The target is a DUF1902 domain-containing protein from Actinomycetes.

Target sequence: MSSPRPRGAPSTLIVEVDYIEPGRWIVAIDAPGGSFSTETNAASKVEAAARAAIAEVLRVVDVELVFVGFDGRPWSPSATD

Starting binder: QLIDVDGRVVRVFQGGRLVDRFAFKRPESAARFFGFNLARSMGSEEELRAQLERNRDVALRIFGSEEAVRRFFDQVIAAWERRQARLAAAQ

This is the structural model for those sequences.
Amino acid sequence: MSSPRPRGAPSTLIVEVDYIEPGRWIVAIDAPGGSFSTETNAASKVEAAARAAIAEVLRVVDVELVFVGFDGRPWSPSATD
Amino acid sequence: QLIDVDGRVVRVFQGGRLVDRFAFKRPESAARFFGFNLARSMGSEEELRAQLERNRDVALRIFGSEEAVRRFFDQVIAAWERRQARLAAAQ
């Protein structure tokens, strides 16, 4: 990808996060043109894993991400912060 | 495409052939992965419900009651519906 698209490009992507078992988190992105997923070993690494997959598959950076859990609620890596 | 759960293992079939196999530490983990992938991969509610029903006996052994299975299936269907709404809104 040599340049950003001039119009119609999504500014926000929804990232679905699911805890499977200790050390196994699934991170899934739904984008125009298709869905893809990746996995990481810690909640604190979920955003980085999502951004790496988005860069690899969609060839975009600086996209706004909204994280949701499998229950549809907003998700964050920390219960205290 | 057909996704199947058996104990701690999830198998993915395409055209009747095994194309992926995932092993987990606990049967509940395998069931959760199964549900997550169904919610993301099924193109219709009818197909989703059919695949859930195909795996009902295994889910019953994993979760231990009809009520727990129903709650799990309802969660998967709701996740599928939320995803469909997100995809439609992104158009």

Every structure and binding outcome here is computed, not measured.

What does A23R+K25D+V58S do to the starting binder? Ala23, on its third strand, makes a backbone hydrogen bond to target Arg24. Lys25, in the following loop, packs against target Glu21 and bonds to it through the backbone. Val58, in helix 2, has no lasting target contact.

Prediction: The modelled interface improves, and this design becomes the incumbent, the best so far on which further steps build. The contacts hardly explain why. Arg23 and Ser58 make no steady contact, and Asp25 puts like charge beside Glu21. Binder Arg32 trades its salt bridge to target Asp18 for packing on Tyr19 and a bond to the Ile20 backbone.

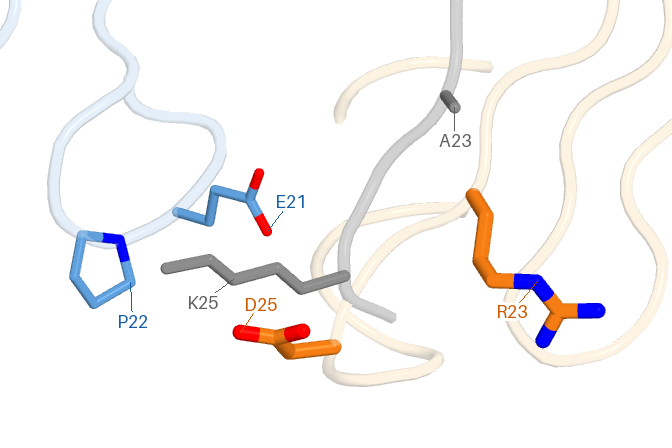
K25D and A23R near target Glu21 and Pro22, with old side chains gray, new ones orange and target residues blue. These views use one predicted model apiece and draw its polar contacts as dashes; the text counts only contacts that most of the models share.

What happens with R40N? In binder helix 1, Arg40 forms salt bridges with target Glu16 and Asp30 and rests against Ala28.

Prediction: Affinity is expected to fall sharply, and no reliable pose emerges. Asparagine is short and neutral, so it probably can neither span these acids nor offset their charge.

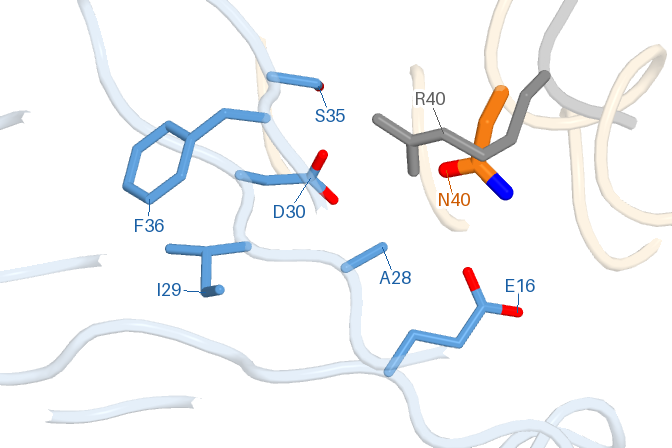
R40N with target Glu16, Ala28 and Asp30.

How does R32K+F36W+R86Q fare? In helix 1, Arg32 packs on target Tyr19 and Ile20 and bonds to their backbones, while Phe36 lies on Asp18 and Ile26. In helix 3, Arg86 touches Ile14 and pairs with Glu16 and Asp30.

Prediction: This is a far poorer predicted binder, with no convincing placement on the target. Lysine offers fewer hydrogen bond donors than arginine, tryptophan needs more room, and glutamine cannot form salt bridges. Any of these could be responsible.

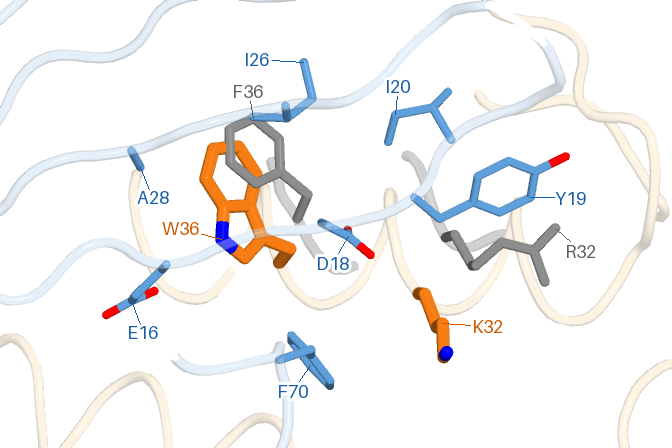
F36W and R32K beside target Asp18, Tyr19, Ile20 and Ile26.

What about A79H+R82K+A90G, all in helix 3? Ala79 touches target Phe70. Arg82 bonds to the Phe70 backbone and lies against Gly72, and Ala90 meets target Ala31 and Pro32.

Prediction: The step is predicted to diminish binding. His79 keeps Phe70 and adds a hydrogen bond to Glu16, while Lys82 bonds to the Asp71 backbone instead. Gly90 loses its contacts, and binder Ala39 leaves Phe70. The lost packing, along with glycine's tendency to loosen helices, may outweigh the new bond.

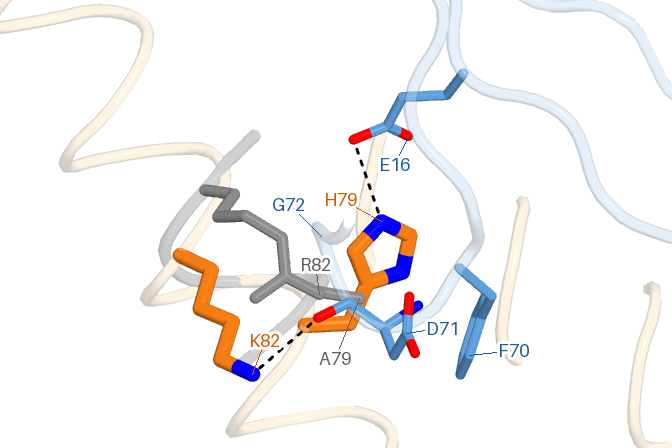
R82K and A79H near target Glu16, Phe70, Asp71 and Gly72.

Where does F33N+R86H+A90Y lead? Phe33, in helix 1, covers target Ile20 and Ile26. Arg86 holds Glu16 and Asp30 beside Ile14, and Ala90 touches Ala31 and Pro32.

Prediction: The modelled interface deteriorates badly. Asn33 only grazes Ile20, and His86 keeps Ile14 and a hydrogen bond to Asp30 but no salt bridges. Tyr90 gains contacts, reaching Pro10 and the Asp30 backbone. Extra contact at the edge apparently cannot make up for lost hydrophobic cover and charge pairing.

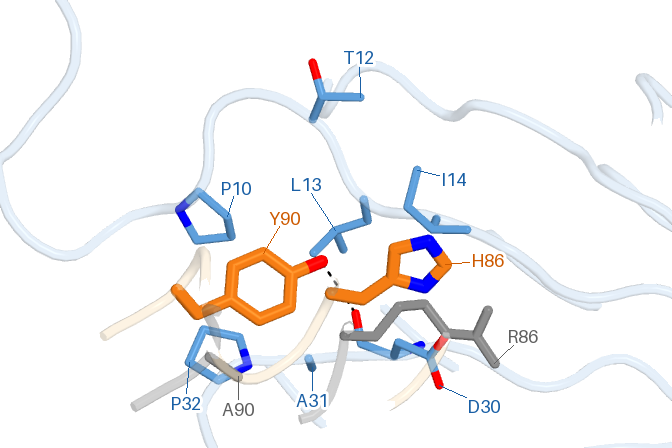
A90Y and R86H among target Pro10, Ile14, Asp30, Ala31 and Pro32.

What is the effect of F24M+S29A+R32Q? All these binder positions meet target Ile20: Phe24 packs on it from the loop, Ser29 bonds to its backbone from helix 1, and Arg32 grips both it and Tyr19.

Prediction: Predicted affinity decreases steeply, and the complex has no trustworthy pose. Removing an aromatic ring, a hydroxyl and a positive charge together may weaken this patch too much, though their shares cannot be separated.

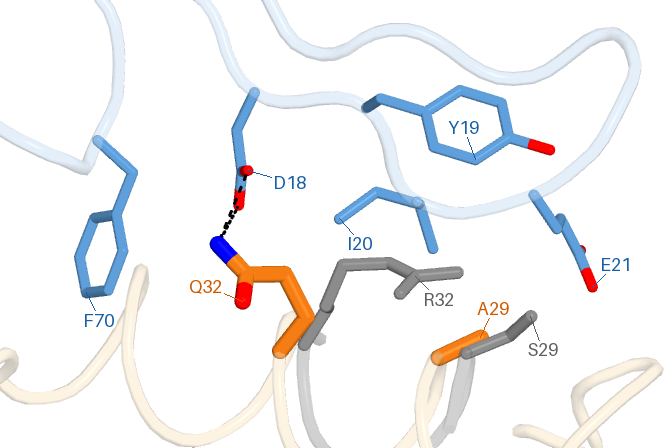
R32Q and S29A near target Tyr19, Ile20 and Glu21.

What does R40E do? The incumbent's Arg40 sits over target Ala28, paired with Glu16 and Asp30.

Prediction: It is expected to reduce affinity greatly, leaving the pose uncertain. Glutamate would face acids that repel it. Since neutral asparagine also fares badly, losing the arginine's salt bridges is probably damaging enough by itself.

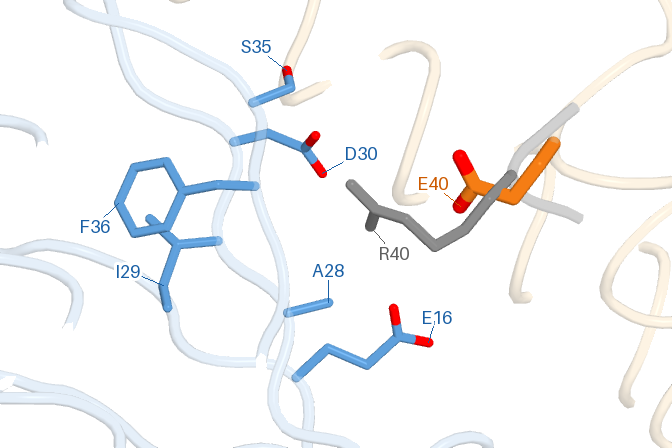
R40E overlaid on the incumbent's pose, with target Glu16, Ala28 and Asp30.

How does the design respond to S29G? Binder Ser29, early in helix 1, hydrogen bonds to the backbone of target Ile20.

Prediction: The replacement is predicted to boost binding and is carried forward. Gly29 just brushes Ile20 and Glu21, but its neighbours engage. Binder Arg23 makes a backbone hydrogen bond to target Arg24, Asp25 packs on Glu21, and Arg26 makes a backbone bond to Glu21. Removing the side chain plausibly lets the binder's strand and loop settle closer.

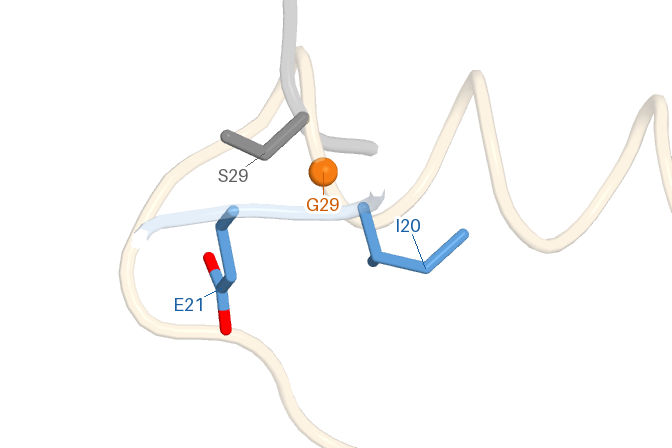
S29G next to target Ile20 and Glu21.

What follows from D25A+G29R+Q84R? Asp25 has packing and a backbone bond with target Glu21, despite their shared charge. Gly29 lightly touches Ile20 and Glu21, and Gln84, in helix 3, makes no regular contact.

Prediction: Modelled binding is much weaker, with no dependable pose. The charges look suited to an acidic surface, but arginine may not fit where glycine sits so close to the target. The other replacements could also contribute.

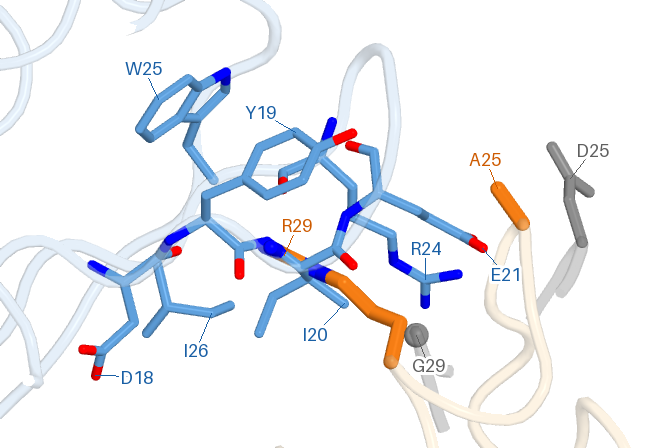
G29R and D25A overlaid on the incumbent's pose, near target Ile20, Glu21 and Arg24.

How does D25E+R26Q+R86K compare? Loop residues Asp25 and Arg26 both make backbone bonds to target Glu21. Arg86 packs on Ile14 and Glu16 and pairs with Glu16 and Asp30.

Prediction: Predicted affinity is essentially unchanged, so the incumbent stays. Glu25 and Gln26 keep the backbone bonds, which need no particular side chain. Lys86 gives up Glu16 but retains Ile14 and the Asp30 salt bridge, suggesting that another long, positive residue can serve here.

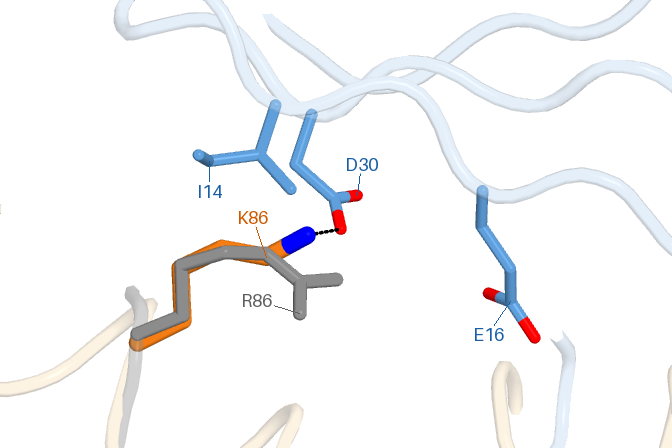
R86K with target Ile14, Glu16 and Asp30.

What comes of F24I+R40K+R83H? Phe24 lies against target Ile20, Glu21 and Arg24. Arg40 links Glu16 and Asp30, while Arg83, in helix 3, pairs with Asp30 and hydrogen bonds to Ser35.

Prediction: The result is a much poorer predicted binder whose placement is unresolved. Lysine keeps the charge at position 40 but lacks arginine's broad, forked tip. Histidine is shorter and mostly neutral, and isoleucine has no flat ring, so the blame may be shared.

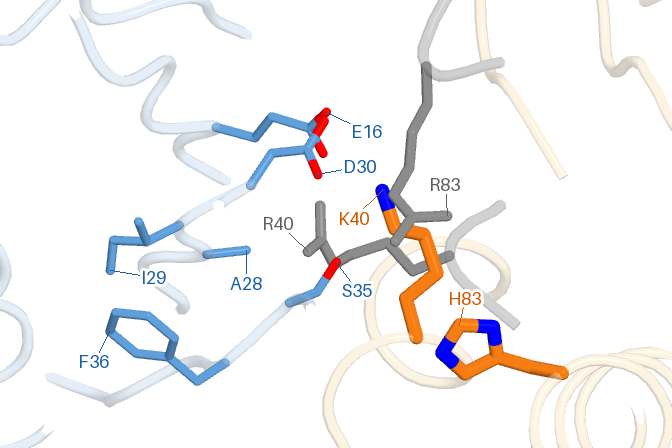
R40K and R83H near target Glu16, Asp30 and Ser35.

What does S41A+A59L+Q75K change? Ser41 in helix 1 and Ala59 in helix 2 have no persistent target contact. Gln75, in helix 3, rests on target Phe70.

Prediction: The step is expected to enhance affinity, and it yields the new incumbent. Lys75 still packs on Phe70, and binder Phe36 regains contact with Glu16 and Phe70. Ala41 and Leu59 remain off the interface. They may steady the helices, or lysine may suit the acidic surroundings, but no replacement can be credited alone.

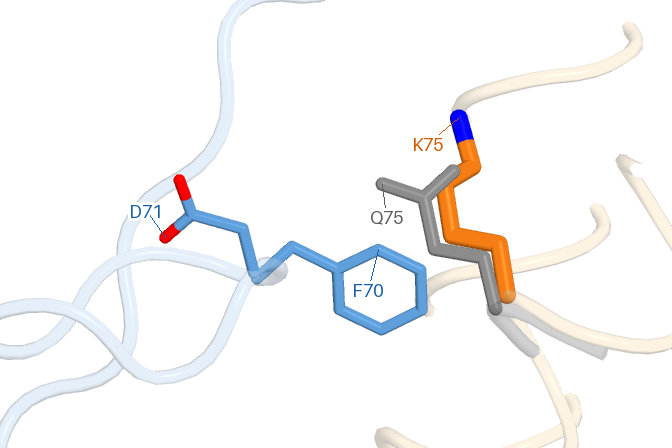
Q75K beside target Phe70 and Asp71.

How does F24K+G29Y+R32L turn out? Phe24 contacts target Ile20, Glu21 and Arg24, Gly29 skims Ile20 and Glu21, and Arg32 packs on Tyr19 and Ile20 while bonding to the latter's backbone.

Prediction: Predicted affinity drops heavily, and no clear binding mode remains. Tyrosine could crowd the space that glycine leaves, lysine brings charge near target Arg24, and leucine has no side chain donor for the hydrogen bond.

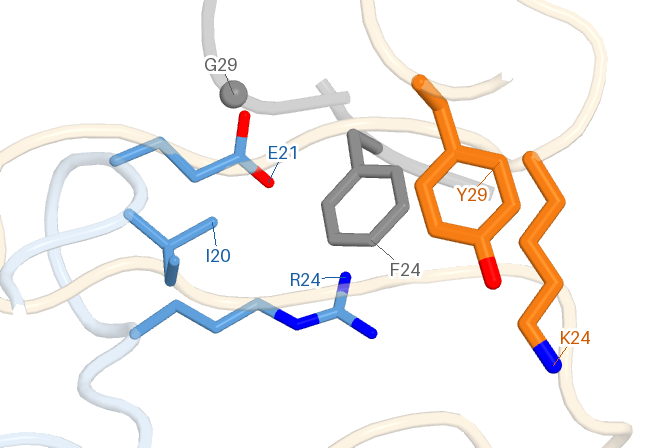
F24K and G29Y overlaid on the incumbent's pose, with target Ile20, Glu21 and Arg24.

What happens with D25E+A39G+V76L? Asp25 sits against target Glu21. Ala39 in helix 1 packs on target Phe70, which Val76 in helix 3 only grazes.

Prediction: The modelled interface deteriorates severely. Glu25 keeps its backbone bond and packing, Leu76 now packs on Phe70, and Gly39 loses contact. D25E was part of an earlier neutral step, so suspicion falls on the other two. Glycine may destabilize helix 1, or leucine may disturb the fit around Phe70.

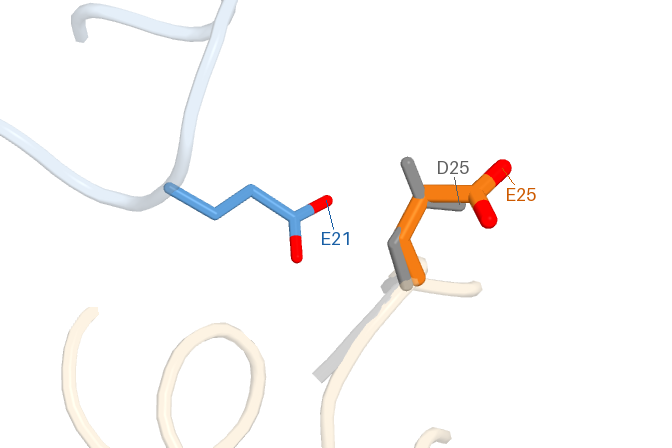
D25E next to target Glu21.

What is the effect of R26F+R32E+R40P? Arg26 makes a backbone bond to target Glu21 and touches Pro22. Arg32 holds Tyr19 and Ile20, and Arg40 pairs with Glu16 and Asp30.

Prediction: The combination is predicted to diminish binding drastically, with no credible pose. It strips positive charge from a face that meets an acidic surface and adds a glutamate near target Asp18. Proline probably also distorts helix 1.

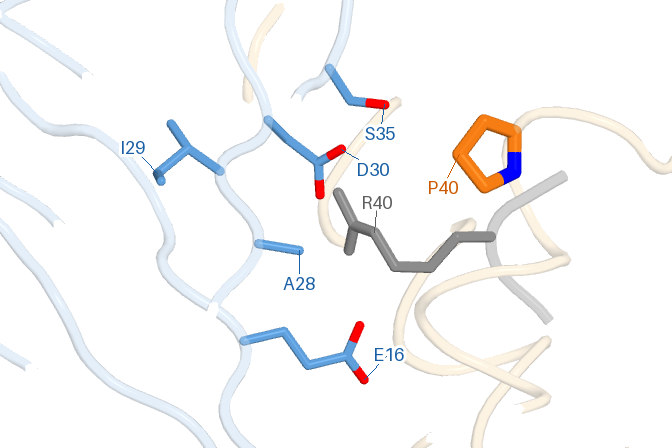
R40P overlaid on the incumbent's pose, near target Glu16, Ala28 and Asp30.

How does R32I+F36L+V76W fare? Arg32 engages target Tyr19 and Ile20. Phe36 spreads across Glu16, Asp18, Ile26, Ala28 and Phe70, and Val76 is at the fringe of Phe70.

Prediction: Affinity is expected to be far lower, and the binder finds no well-defined position. Isoleucine forfeits arginine's hydrogen bonding, leucine likely covers less surface than phenylalanine, and tryptophan may be too bulky near Phe70.

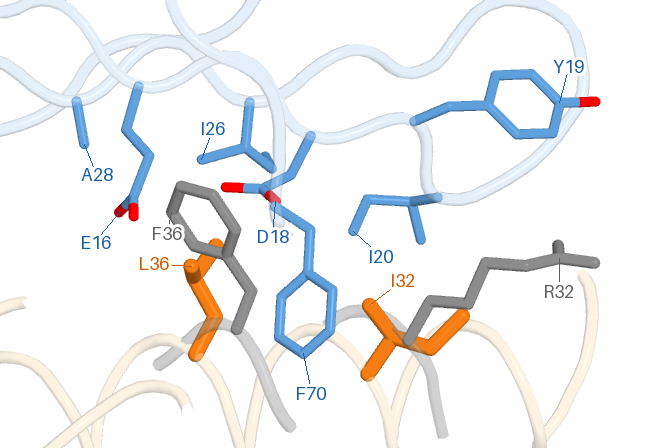
F36L and R32I among target Asp18, Tyr19, Ile20, Ile26 and Phe70.

The best design overall carries A23R+K25D+S29G+S41A+V58S+A59L+Q75K. It is a far better predicted binder than the start, and its interface is modelled with confidence.

Final binder: QLIDVDGRVVRVFQGGRLVDRFRFDRPEGAARFFGFNLARAMGSEEELRAQLERNRDSLLRIFGSEEAVRRFFDKVIAAWERRQARLAAAQ

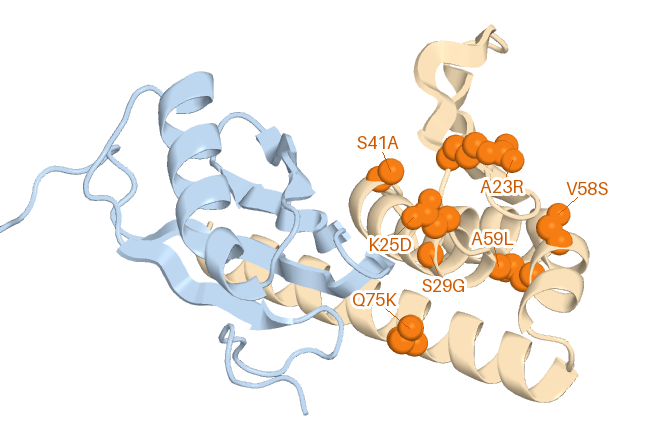
The final complex, with the target pale blue, the binder pale orange and side chains that differ from the start as orange spheres.

For this target, the predictions favor positive charge facing Glu16 and Asp30. Binder Arg40 has the clearest support, since replacing it alone with asparagine or glutamate is very costly. Arg83 and Arg86 serve the same acidic patch, and lysine appears tolerable at 86.

They also favor phenylalanines at binder positions 24, 33 and 36 over the surface around target Ile20 and Ile26, with Arg32 bonding to the Ile20 backbone, although these were only changed in combinations. Glycine is preferred at 29, apparently letting binder residues 23 to 26 make backbone bonds to target Glu21 and Arg24. Around target Phe70, the favored set is Ala39, Lys75 and Ala79, with Arg82 bonding to that loop's backbone.

The predictions argue against neutral or acidic residues at 40 and, less directly, against bulk at 29 or 76, glycine at 39, and trading aromatic packing or salt bridges for extra contacts at the edge.